Interviewer: Which sequences do we start from?

Designer: The target is a DUF3221 domain-containing protein from Chryseomicrobium aureum, possibly one domain of it.
Target: MKMQWLYILVVIFFLAGCQQSTQGNDEMDYLTYEGTIAAVEDGRFLVVNGASEDDIETLEPLEIVLKHNKGVWFTYEALDELSTGMTVRVMHEGSEDSLPGYGEAVEVEVLQDVD
The binder is a nanobody, a single antibody domain, numbered straight along its chain rather than by an antibody scheme.
Starting binder: QVQLQESGGGLVQAGGSLRLSCAASAATFDSYVFGWYRQAPGKERAAAAAALSPNRNFAADSVKGRFTISRDNAKNTVYLQMNSLKPEDTAVYYCAALDKWPPGEIYWGQGTQVTVSS

This is the structural model for those sequences.
Amino acid sequence: MKMQWLYILVVIFFLAGCQQSTQGNDEMDYLTYEGTIAAVEDGRFLVVNGASEDDIETLEPLEIVLKHNKGVWFTYEALDELSTGMTVRVMHEGSEDSLPGYGEAVEVEVLQDVD
Amino acid sequence: QVQLQESGGGLVQAGGSLRLSCAASAATFDSYVFGWYRQAPGKERAAAAAALSPNRNFAADSVKGRFTISRDNAKNTVYLQMNSLKPEDTAVYYCAALDKWPPGEIYWGQGTQVTVSS
Repeated sequence: MKMQWLYILVVIFFLAGCQQSTQGNDEMDYLTYEGTIAAVEDGRFLVVNGASEDDIETLEPLEIVLKHNKGVWFTYEALDELSTGMTVRVMHEGSEDSLPGYGEAVEVEVLQDVD
Repeated sequence: QVQLQESGGGLVQAGGSLRLSCAASAATFDSYVFGWYRQAPGKERAAAAAALSPNRNFAADSVKGRFTISRDNAKNTVYLQMNSLKPEDTAVYYCAALDKWPPGEIYWGQGTQVTVSS
């Protein structure tokens, strides 16, 4: 009886400890990717760290990726809130080791909106 | 998967020209974006040129006007014409094939050395 209760308390304590370093109660390890939204397409958006307004206006998305040697496409449902030129932090659970990368956005935080 | 074999590297004097070739083994050649990456000692590998579509090519700012990429779909071959070569163009040049969508693994050739002497 007492040993069984001890195991239950230890398990709960381990689960609680796993959440100590993050905001909220999420036990999932979210990765982050920060950059400028370089393109918004149906079902997805491209983030490239260092993309400029001129890049976005004059280059195709893959050109921006190749020019900067970086970038990740994210699938996402709430695309109507996103625009090219925004600086964002994308929360995700992983992306392909490709160029551009490819992943699914779990959440998007707008760090700087466009004017 | 696609297998890539580069050729045409070598030693050339500054101001000279070289043409690199990349033979691709894939039957569905049009499923990929083909490009040439290069890696100088101590630097990361980066795209020098890519054939994005029949009417649009990418060239890095450092090679614009000097390097021209082309592809021959009938021969499954990609070419890089390199003119007005400079010592800073010295690198290992890699042919690369990139999935158009969804993005995936990059397929690399084994590389060919280009050395530009002054």

Interviewer: Where do the two meet?

Designer: On the target, a helical stretch offers T58, L62, E63, L66 and K67, with E60 and N69 in nearby loops. Beyond it lie strand residues R44, W73 and Y102, and a loop with E96, S98, L99 and P100. On the binder, V33 in CDR1 packs against L62, while CDR2 brings L52 to L62 and E63, F58 to E63, L66 and K67, and R56 to T58, E60 and E63. CDR3 covers the rest: W101 on R44, W73 and Y102, P102 and P103 around Y102, G104 at S98, I106 on L99. Framework residues E44, R45 and A47 reach N69 and L66. All of this is computed, structures and outcomes alike: nobody has made or tested any of these binders.

Interviewer: The first candidate is V33Y/F58M/W101Y/G104D. Should it be avoided?

Designer: Yes, predicted binding drops sharply, so the start remains the current lead. V33, F58 and W101 all give up side chains that pack on the target, and the model no longer settles on a placement. Methionine lacks the aromatic ring F58 lays on L66, a possible factor, but four swaps together can't be separated.

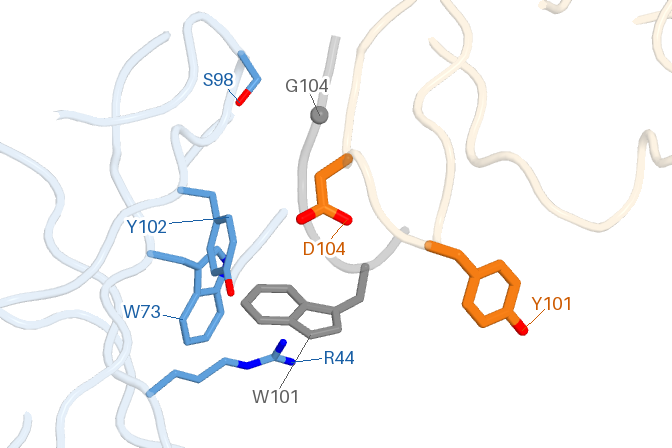
Close-up of G104D/W101Y near target residues R44, W73, S98 and Y102, with the old side chains gray, the new ones orange and the target's residues blue. Dashes in these pictures mark polar contacts in a single prediction; the text counts only contacts that most of the models share.

Interviewer: Would L52Y/P102W leave the binder binding the target any differently from the current lead?

Designer: Yes, much more weakly, by prediction, and the lead stands. L52 in CDR2 rests on L62 and E63, and P102 in CDR3 touches Y102. Both replacements are bulkier, which may crowd the interface. No reliable pose emerges to show which one matters.

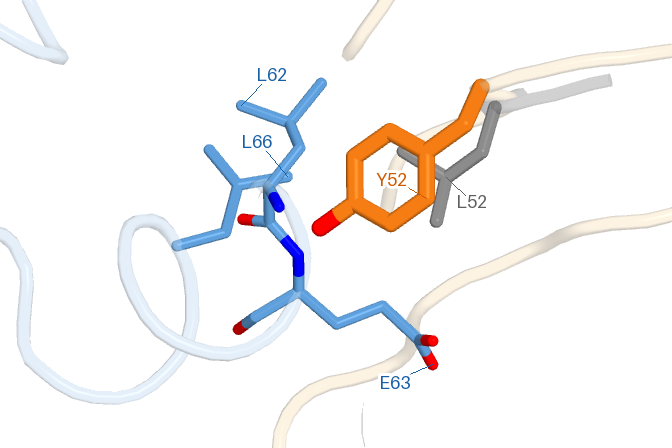
Close-up of L52Y, laid onto the earlier design's pose, with target residues L62, E63 and L66.

Interviewer: Consider R56N/N57H/W101E/P103L. Does it raise, lower or preserve binding to the target?

Designer: It lowers it by a wide margin in the model, so the lead is unchanged. In CDR2, R56 pairs its positive charge with E60 and E63 and bonds to the backbone of T58; neutral asparagine can't form those salt bridges, a likely cost. N57 only grazes E63. In CDR3, W101 and P103 lose their original side chains too, and the predicted complex has no dependable arrangement.

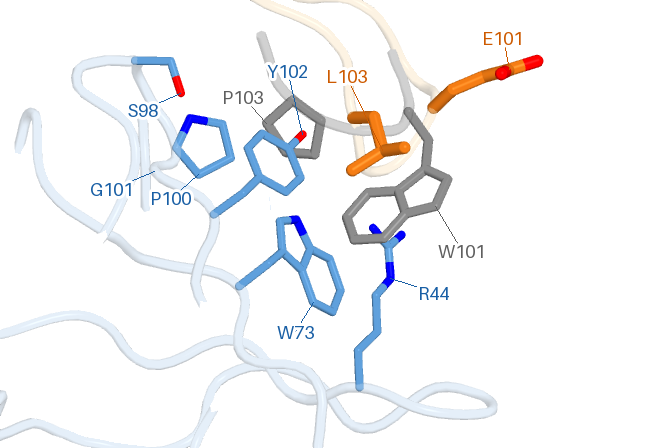
Close-up of P103L/W101E, with target residues R44, W73, S98, P100, G101 and Y102.

Interviewer: Following I106Q, how does the binder compare with the current lead in its binding to the target?

Designer: It is predicted to bind better, and it becomes the current lead. I106, late in CDR3, packs on L99. Q106 packs on S98 instead, and its side chain hydrogen-bonds to the backbone of L99. A polar side chain probably suits this spot because it can make that bond, which isoleucine cannot. Framework residue Y37 also gains contact with L66.

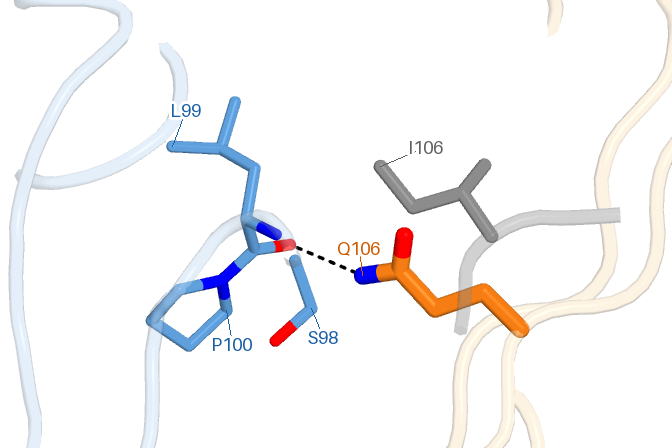
Close-up of I106Q, with target residues S98, L99 and P100.

Interviewer: Does the Q106L variant represent an improvement in binding to the target?

Designer: No, a large regression by prediction; glutamine stays. Leucine can't replace the side-chain hydrogen bond to L99, which probably hurts. That doesn't explain the size of the fall, though, since the equally greasy isoleucine held a pose here. With leucine, the model finds none it trusts.

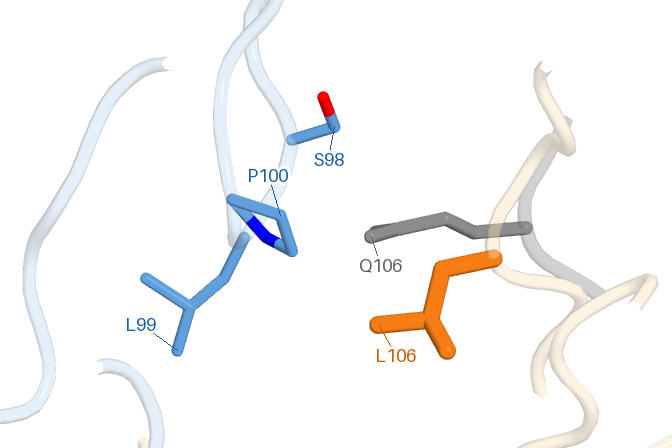
Close-up of Q106L, laid onto the earlier design's pose, with target residues S98, L99 and P100.

Interviewer: Should W101E/Q106S be avoided?

Designer: Yes, binding is expected to drop, so the lead holds. W101 packs on R44 in the lead, while E101 makes no lasting contact, despite carrying the opposite charge. S106 keeps the bond to the backbone of L99 but loses the packing on S98, perhaps because serine is shorter. The binder also shifts: P102 picks up R44, while R56 loses E63 and P103 loses W73. The two swaps can't be judged separately.

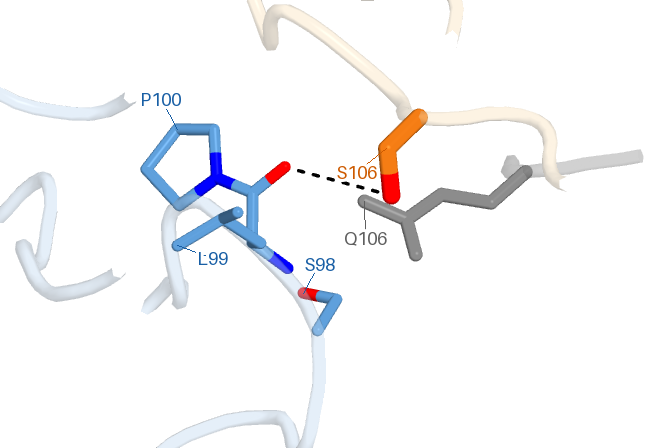
Close-up of Q106S, with target residues S98, L99 and P100.

Interviewer: Would L52I/W101Y/P102D/G104R leave the binder binding the target any differently from the current lead?

Designer: Yes, more strongly, the model says, and all four swaps carry forward. I52 keeps L52's packing on L62 and E63. Y101 trades tryptophan's packing on R44 for a backbone hydrogen bond to it. D102, like P102 in the lead, has no steady partner. The clearest gain is at 104: glycine only brushed S98, whereas R104 packs on E96 and Y102. Its positive charge near E96 plausibly helps, though Q106 loses its packing on S98 and no swap is isolated.

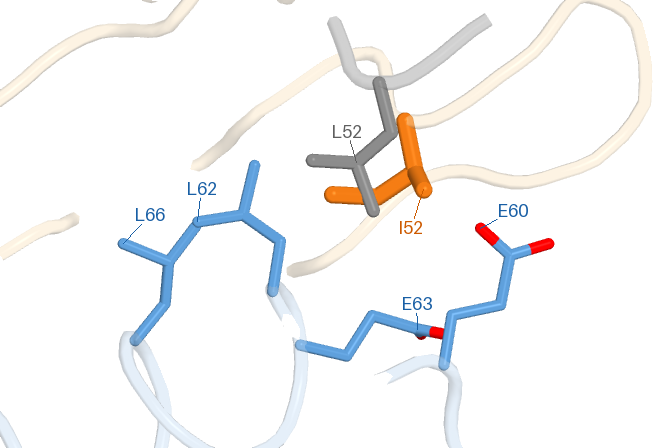
Close-up of L52I, with target residues E60, L62, E63 and L66.

Interviewer: Consider I52R/P103A. Does it raise, lower or preserve binding to the target?

Designer: It lowers it greatly, as predicted, and the lead is kept. I52 packs on L62 and E63, and P103 sits among W73, P100 and Y102. Arginine puts a charge where a greasy side chain meets L62, and alanine offers less surface than proline. Either could contribute, but the modelled binder no longer has a convincing position.

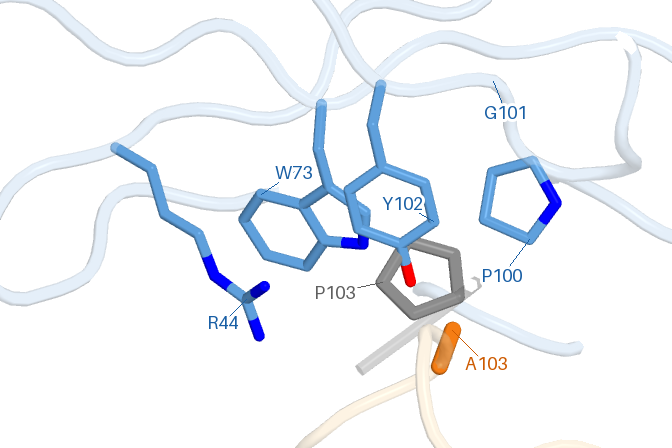
Close-up of P103A, with target residues R44, W73, P100, G101 and Y102.

Interviewer: Following Y101G/Q106E, how does the binder compare with the current lead in its binding to the target?

Designer: It is predicted to bind far worse, and the lead doesn't change. In CDR3, Y101 bonds to R44 through its backbone, and the Q106 side chain bonds to the backbone of L99. Glycine strips away a whole side chain and glutamate adds a negative charge, but the contacts don't show which is to blame. The new pose is too uncertain to read.

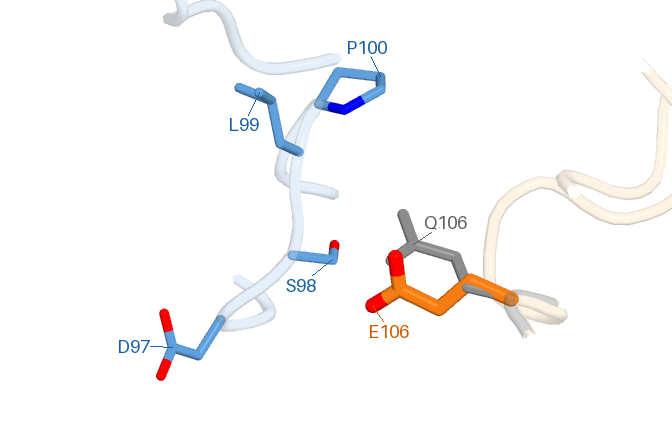
Close-up of Q106E, laid onto the earlier design's pose, with target residues D97, S98, L99 and P100.

Interviewer: Does the A50G/F58L/Y101F/R104Q variant represent an improvement in binding to the target?

Designer: No, a steep regression in the predictions; the lead survives. A50 merely skims L66, but F58 packs on L66 and K67, and R104 on E96 and Y102. Glutamine is neutral, so it gives up arginine's charge attraction to E96, one plausible loss among four swaps. The model can't place this version with confidence.

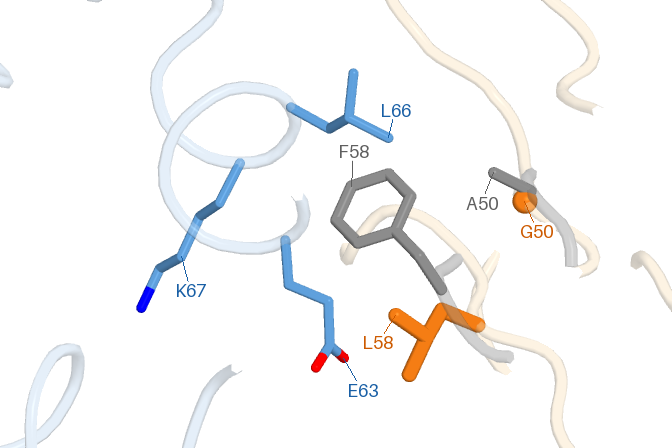
Close-up of F58L/A50G, laid onto the earlier design's pose, with target residues E63, L66 and K67.

Interviewer: Should A50V/R56S/F58Y/R104Y be avoided?

Designer: Yes, predicted binding falls heavily, and the lead remains. Two arginines go at once: R56, which pairs with E63 and also contacts T58 and E60, and R104, which lies against E96. Losing both positive charges beside acidic residues is a reasonable suspect. F58Y keeps an aromatic ring, yet its own effect stays hidden, as no firm pose results.

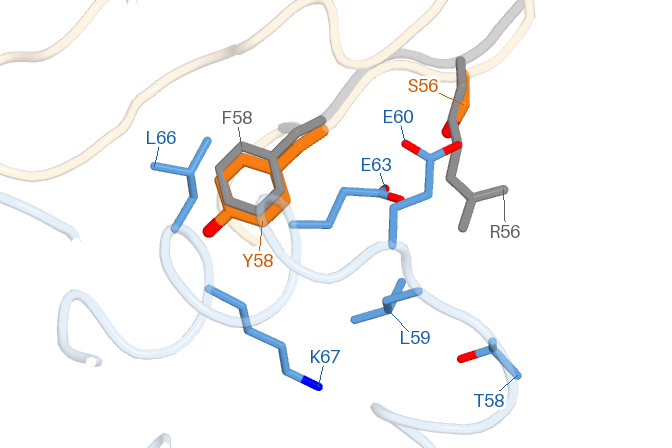
Close-up of F58Y/R56S, laid onto the earlier design's pose, with target residues T58, L59, E60, E63, L66 and K67.

Interviewer: Would A50E/F58D leave the binder binding the target any differently from the current lead?

Designer: Yes, far more weakly, according to the model, so nothing carries over. Both swaps bring negative charge into CDR2, close to L66 and not far from E63. Aspartate also removes the greasy ring that F58 lays on L66 and K67. That probably suits this surface badly, and the prediction yields no stable docking.

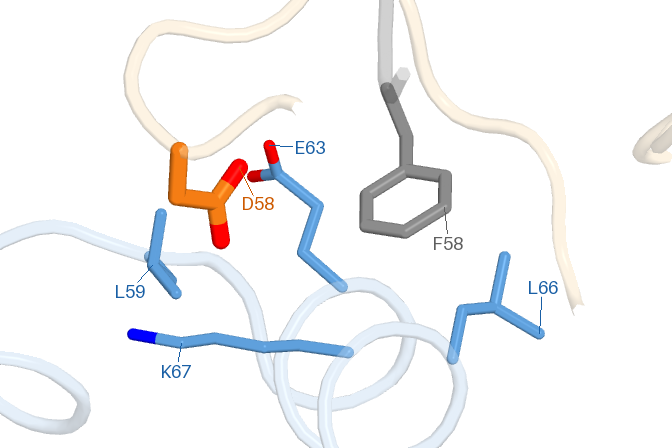
Close-up of F58D, laid onto the earlier design's pose, with target residues L59, E63, L66 and K67.

Interviewer: Consider F34M/K100R. Does it raise, lower or preserve binding to the target?

Designer: It raises it, by prediction, and both swaps join the current lead. Neither F34 in CDR1 nor K100 in CDR3 has a steady target contact, and neither do M34 and R100. K100R even keeps the same charge. The contacts simply don't explain this gain.

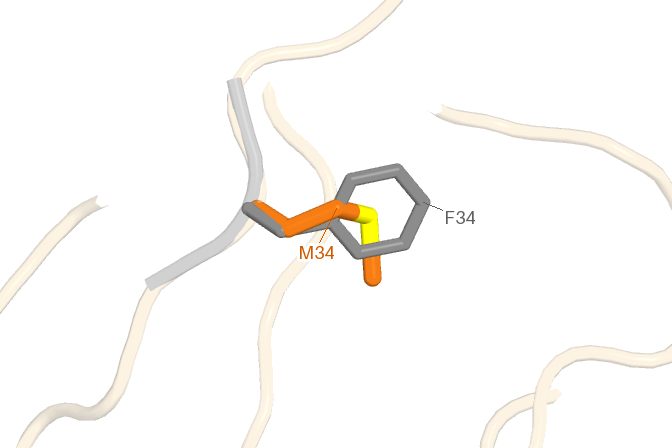
Close-up of F34M, with no target residue close enough to be drawn.

Interviewer: Following A50Y/I52V/P103D/R104E, how does the binder compare with the current lead in its binding to the target?

Designer: It is expected to bind far worse, and the lead stays put. R104 packs on E96 and Y102; glutamate there sets negative against negative, a likely penalty. P103D also puts a charge where proline packs on W73, P100 and Y102. With CDR2 altered as well, blame can't be divided, and the pose is unreliable.

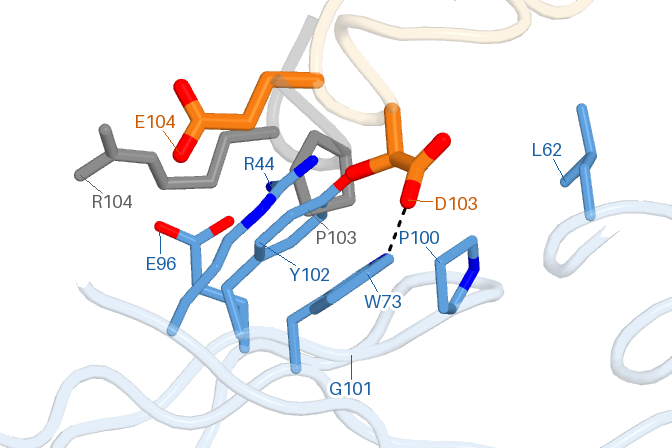
Close-up of P103D/R104E, with target residues R44, L62, W73, E96, P100, G101 and Y102.

Interviewer: Does the F58G variant represent an improvement in binding to the target?

Designer: No, a large regression by prediction, and the lead keeps F58. This swap stands alone, so the drop belongs to it. F58 packs on E63, L66 and K67; glycine has no side chain to do so, which probably explains the loss. The model can't hold the binder in a definite place without it.

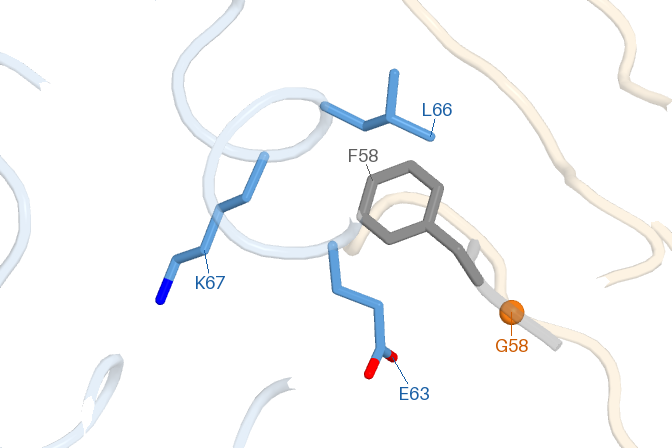
Close-up of F58G, laid onto the earlier design's pose, with target residues E63, L66 and K67.

Interviewer: Should A50H/I52W/F58S/Y101Q be avoided?

Designer: Yes, binding is predicted to drop severely, and the lead is unchanged. W52 adds L66 to its contacts, Q101 adds a side-chain bond to R44, and R104 forms a salt bridge with E96. But S58, small and polar, touches nothing steadily, and the binder shifts, losing V33 on L62, Y37 on L66 and R45's backbone bond to N69. Losing the ring at 58 probably outweighs those gains, though the swaps came together.

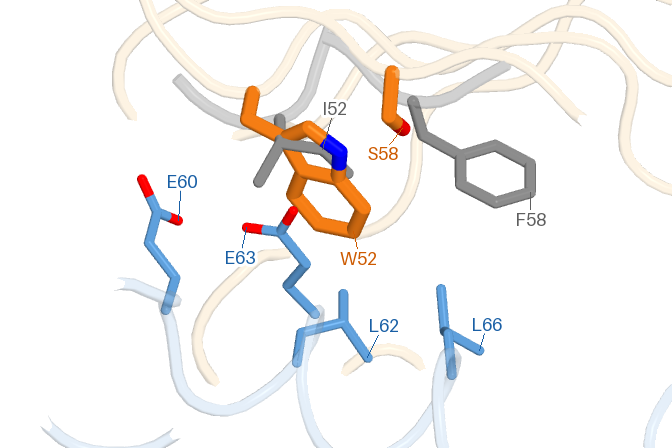
Close-up of I52W/F58S, with the old binder laid onto the new pose and target residues E60, L62, E63 and L66.

Interviewer: So which design finishes best?

Designer: The one carrying F34M, L52I, K100R, W101Y, P102D, G104R and I106Q, predicted to bind far better than the start, with a confidently modelled interface.
Final binder: QVQLQESGGGLVQAGGSLRLSCAASAATFDSYVMGWYRQAPGKERAAAAAAISPNRNFAADSVKGRFTISRDNAKNTVYLQMNSLKPEDTAVYYCAALDRYDPREQYWGQGTQVTVSS

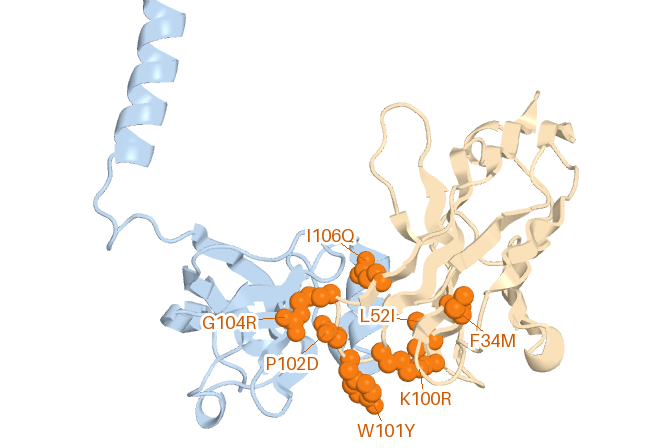
The whole final complex, with the target pale blue, the binder pale orange and the side chains that differ from the start as orange spheres.

Interviewer: What does this target want from a binder?

Designer: The predictions favor a greasy CDR2 against the helix. Phenylalanine at 58 is the firmest lesson: glycine alone ruins the prediction, and every other replacement sat in a failing candidate. At 52, leucine and isoleucine both work over L62 and E63; arginine and bulky aromatics appear only in failures.

Positive charge is favored beside the target's acids, with R56 near E60 and E63 and R104 near E96. Neutral or negative replacements there all sat in failing groups, so that lesson is probable, not proven. Proline at 103 also looks worth keeping, with the same doubt.

At 106, glutamine is favored for its side-chain bond to the backbone of L99, and leucine is best avoided. At 101, tryptophan and tyrosine both appear in workable designs, while glutamate appears only in weaker ones. V33, Y37, R45 and A47 complete the modelled interface, but they are barely explored: only V33 was ever swapped, and never alone.